# Mutating a nanobody against a bacterial YfiR family protein

A helical phenylalanine near the start of the chain distinguishes this site on the target, a bacterial YfiR family protein. The site also includes other aromatic and aliphatic residues and a charged stretch of strand and loop. Every structure and change in binding described here is computed by a model, and none is measured. The binder is a 125-residue nanobody, numbered sequentially along its chain.

Target sequence: MRAAFVLNFLKFAEWPTATPADSASALIIAALGTDAQSAALQAGLDGKEIQGRRITVRVFQDAEQWRREGKGCQALFITPSAAETWAELRAEIAGQPVLTICESPGFCEQGGMINLYEDDHRIRFEANPAAADQAGLKLRSTLLTLATIVKTKGGK

Starting nanobody: QVQLVESGGGSVQAGGSLRLSCAASGQTDDIVTVGWFRQAPGKEREGVAALSGWSGKAYYADSVKGRFTVSLDNAKNTVYLQMNSLKPEDTALYYCAAETFDGLGGSSSYKYDYWGQGTQVTVSA

Each design mutates the reference, meaning the best design so far, and is compared with it. The starting nanobody has no reliably predicted placement on the target.

## G53L+S108R

The predicted interaction between the target and the G53L+S108R variant benefits greatly. In CDR2, L53 rests against target M1 and makes a backbone hydrogen bond to target R2. In CDR3, R108 lies near the like charge of target R124. The leucine's contacts look more favorable, but neither mutation can be credited alone. Both are carried forward.

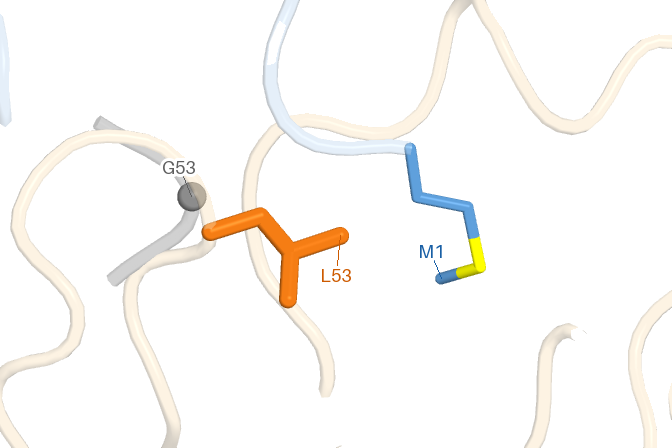
G53L beside target M1, with the old side chain in gray, the new in orange and the target in blue. The close-ups each come from a single predicted structure, whose polar contacts are dashed; the text goes by what most predictions agree on, which may be fewer bonds.

## V32P+L53R

The V32P+L53R change seems to hurt predicted binding severely. In the reference, V32 of CDR1 touches target F5 and L53 touches target M1, whereas the variant cannot be placed reliably. Proline may distort CDR1, and arginine brings charge to a nonpolar contact, so either could be responsible.

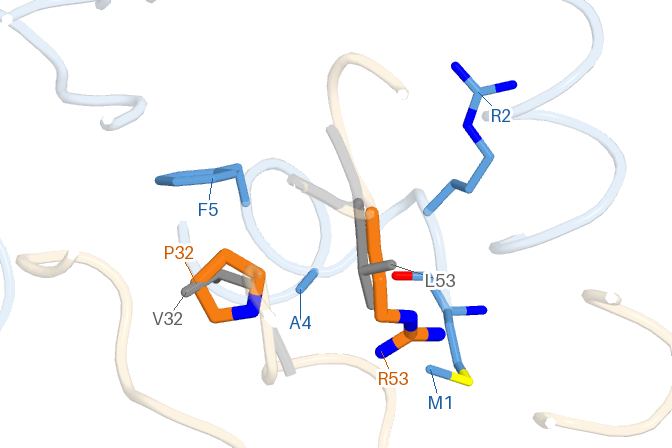
V32P+L53R overlaid on the reference pose, with target M1, R2, A4 and F5.

## V34I+Y59N

V34I+Y59N sharply impairs modelled binding. V34 in CDR1 has no consistent target contact, while Y59 in CDR2 hydrogen-bonds to target E118 and lies against H121. Asparagine may be too short to do the same, although an indirect effect of I34 could also explain why the complex becomes uncertain.

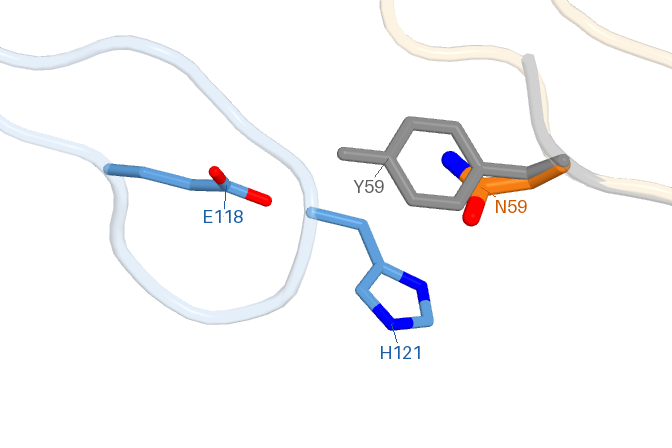
Y59N overlaid on the reference pose, with target E118 and H121.

## F101P+R108S

Once F101P+R108S is introduced, the binder is expected to hold the target far more loosely. F101 in CDR3 normally nestles among target F5, N8, F9, F12, F125, L143 and L146. Proline probably cannot fill this largely hydrophobic pocket, and no dependable pose emerges. The accompanying return to serine at 108 may also contribute.

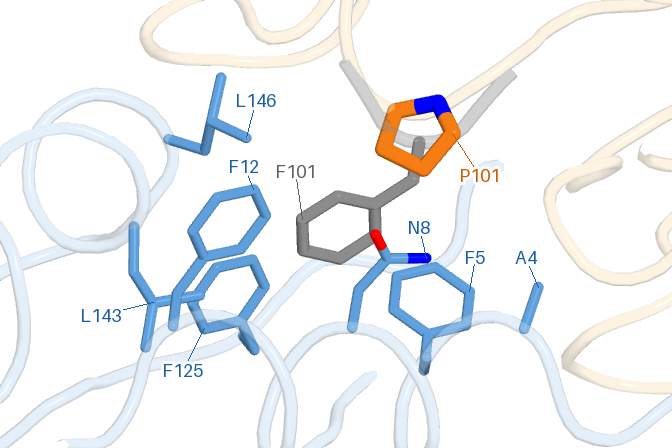
F101P overlaid on the reference pose, with target residues including F5, F12, F125 and L143.

## Y110L

For the Y110L variant, the computed strength of binding shrinks greatly. Y110 in CDR3 lies against target R122, and with leucine the binder has no settled position. A flat aromatic ring plausibly suits the arginine better than a branched aliphatic side chain does.

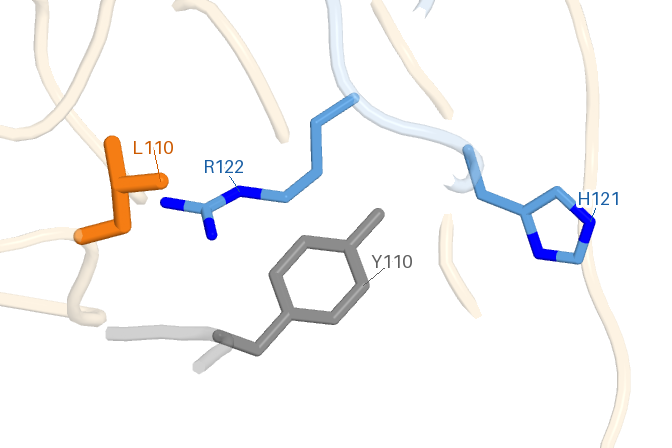
Y110L overlaid on the reference pose, with target H121 and R122.

## R108W

With R108W in place, the binder is predicted to fall far short of the reference. The mutation removes a positive charge near target R124, which might seem helpful, yet the complex is no longer well defined. The contacts do not explain this result.

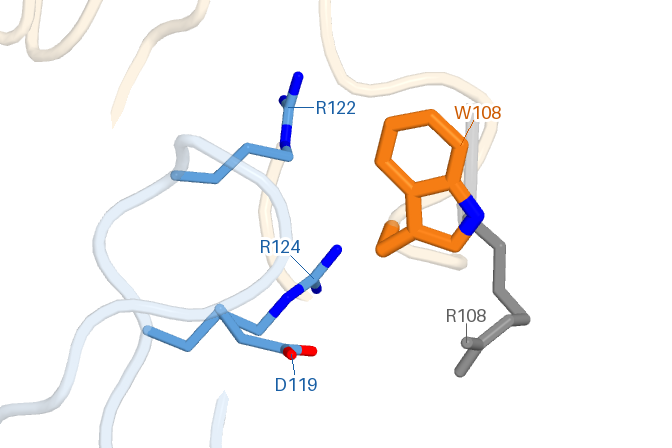
R108W with target D119, R122 and R124.

## V32K

The modelled interaction between the target and the V32K variant suffers badly. Valine offers target F5 a compact nonpolar surface, while lysine leaves the binder's placement in doubt. A long, charged side chain probably fits poorly against the ring, and a preference for valine also agrees with the V32P+L53R result.

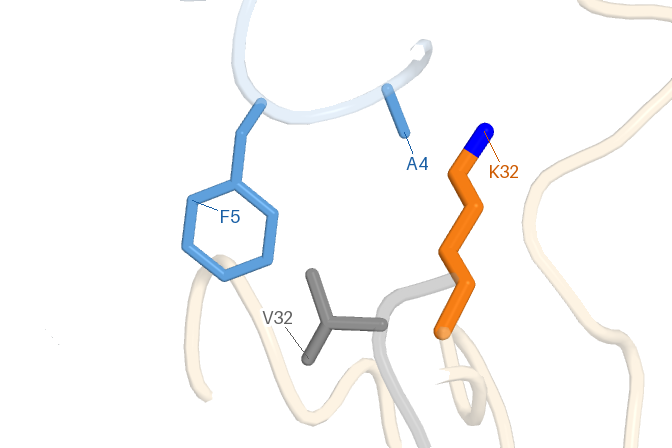
V32K with target A4 and F5.

## F101H+S107W

The F101H+S107W change appears to do great harm to predicted binding. Histidine keeps a ring at 101 but is smaller and more polar, probably a poor match for the target's phenylalanines and leucines. S107 in CDR3 has no lasting target contact, though tryptophan there could disturb the loop. No convincing pose remains, and the two effects cannot be separated.

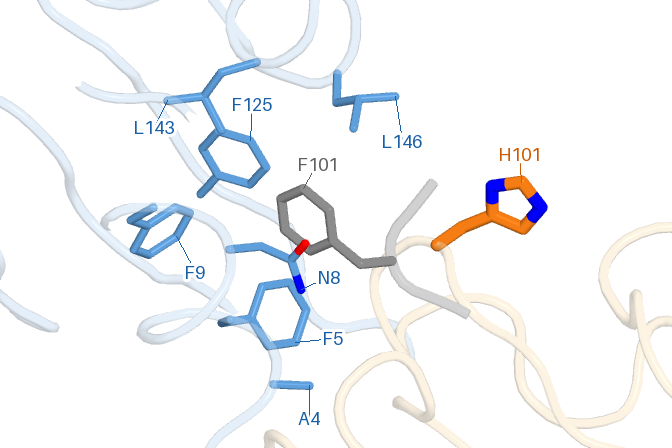
F101H overlaid on the reference pose, with target residues including F5, F9, F125 and L146.

## V34M+F101T

V34M+F101T greatly weakens computed binding. Threonine is small and polar, so it is unlikely to replace the phenyl ring in the target's pocket, and the model finds no reliable arrangement. Binder V34 makes no regular contact, but methionine there might alter the nanobody's own packing.

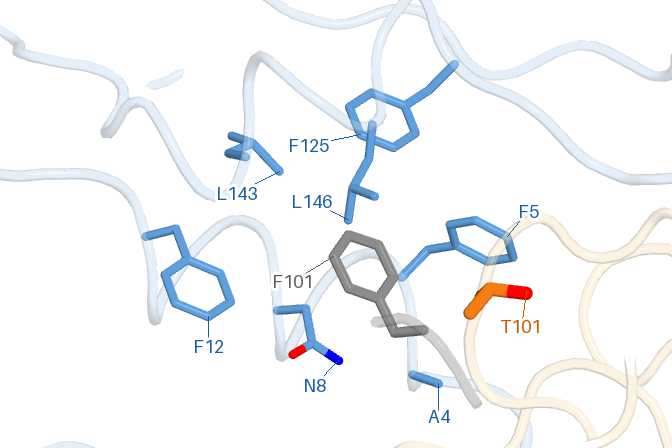
F101T overlaid on the reference pose, with target residues including F5, F12, F125 and L146.

## G106K

Once G106K is introduced, the binder is expected to hold the target more tightly. Neither glycine nor lysine at this CDR3 position touches the target consistently. Elsewhere, binder D30 loses its hydrogen bond to target N8, and binder F101 loses contact with target F12. The contacts therefore do not account for the gain. G106K joins G53L+S108R in the reference.

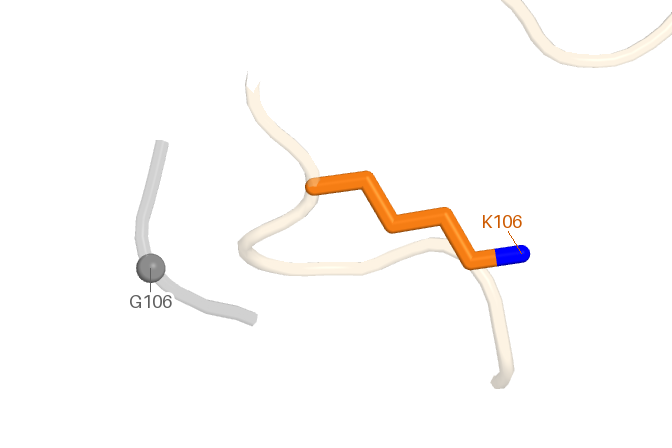
G106K with the previous binder overlaid on the new pose and no target residue near enough to draw.

## W54I

For the W54I variant, predicted binding strength drops steeply. W54 in CDR2 contacts target F5, V6, L41, F77, E103, L116 and I123, and also hydrogen-bonds to E103. Isoleucine lacks both the broad indole ring and its hydrogen-bond donor, and the variant has no trustworthy pose. Hydrophobicity alone seems insufficient here.

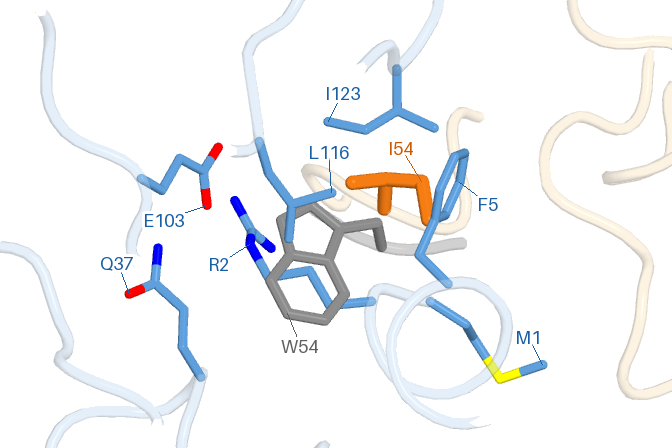
W54I with target residues including F5, E103, L116 and I123.

## S52L

With S52L in place, the binder is predicted to outbind the reference. Serine at this CDR2 position only grazes target I123, whereas leucine lies against E118, H121, R122 and I123. Binder Y59 also gains packing against target E118, and binder F101 regains target F12. Leucine probably fills spare space, since even charged residues offer nonpolar carbon surfaces. S52L is carried forward.

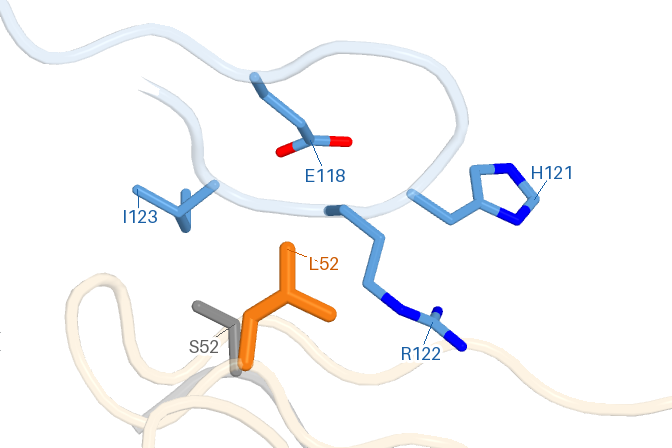
S52L with target E118, H121, R122 and I123.

## F101P

The computed interaction between the target and the F101P variant suffers heavily. The ring that occupies the target's hydrophobic pocket is removed, and the binder can no longer be positioned with confidence. Because binder R108 is retained this time, proline alone is enough to cause the loss, probably by emptying the pocket or bending CDR3.

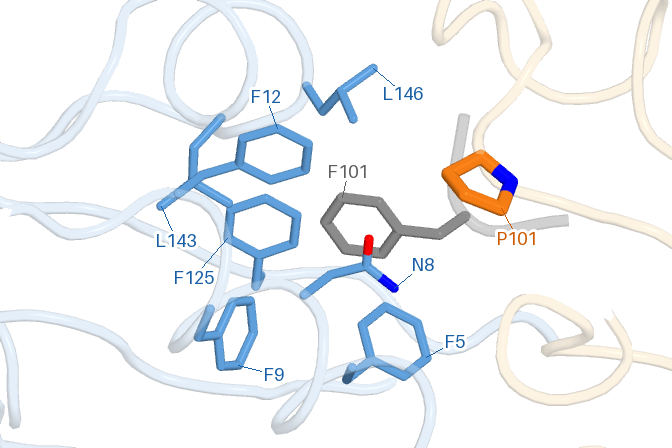
F101P overlaid on the reference pose, with target residues including F5, F9, F12 and F125.

## L53R

The L53R change seems to hurt modelled binding greatly, even without V32P. Leucine's contact with target M1 and its backbone hydrogen bond to R2 give way to an uncertain complex. Arginine has the same backbone groups, so the likelier cause is its charged side chain, which would lie near the target's nonpolar M1 and positive R2.

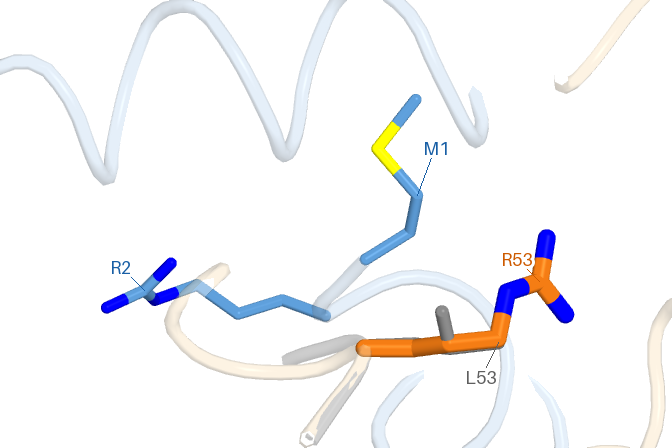
L53R with target M1 and R2.

## L53G+E99I

L53G+E99I strongly impairs predicted binding. Glycine only brushes target M1 and R2, and isoleucine in CDR3 gives up the salt bridge from E99 to target R122 without a stable replacement. The binder shifts, and its T28, L52 and W54 lose contact with target M1, R122 and Q37, respectively. Both mutations plausibly cost something, but their shares are unknown.

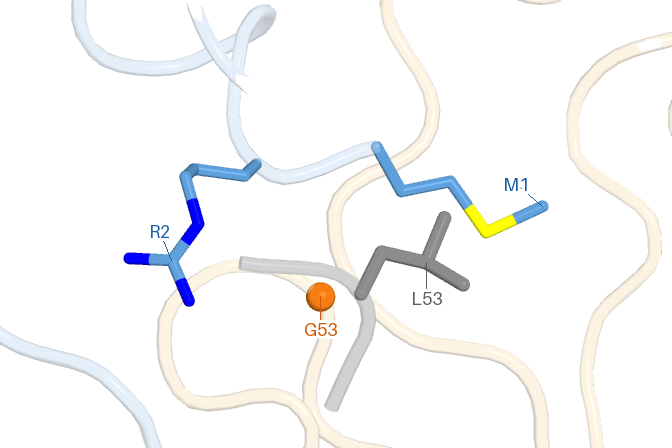
L53G with target M1 and R2.

## S52L+G53L+G106K+S108R

The best design overall carries S52L+G53L+G106K+S108R. It is predicted to bind far better than the starting nanobody, and its interface is modelled with confidence.

Final nanobody: QVQLVESGGGSVQAGGSLRLSCAASGQTDDIVTVGWFRQAPGKEREGVAALLLWSGKAYYADSVKGRFTVSLDNAKNTVYLQMNSLKPEDTALYYCAAETFDGLGKSRSYKYDYWGQGTQVTVSA

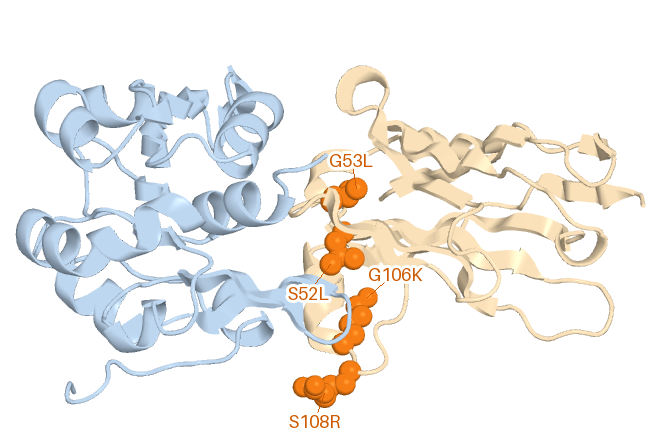
The whole final complex, with the target in pale blue, the binder in pale orange and side chains that differ from the start as orange spheres.

## What the target wants from a binder

The predictions favor large aromatic anchors. Binder F101 fills the pocket that includes target F5, F9, F12 and F125, while binder W54 combines broad hydrophobic contact with a hydrogen bond to target E103. Aliphatic binder residues support them: V32 against target F5, L53 against M1, and L52 against E118 and H121 through I123.

Along the target's charged stretch, the favored design uses tyrosines and an acid. Binder Y59 meets target E118 and H121, binder E99 and Y112 engage target R122, and binder Y110 now rests on target D120. The case for Y59 and E99 rests on paired mutations, and that for Y112 on structure alone. The predictions also prefer lysine to glycine at binder position 106 and arginine to tryptophan at 108, for reasons the contacts do not reveal.

The predictions argue against shrinking either anchor, placing proline or a polar residue at 101, adding positive charge at 32 or 53, and exchanging the ring at 110 for leucine.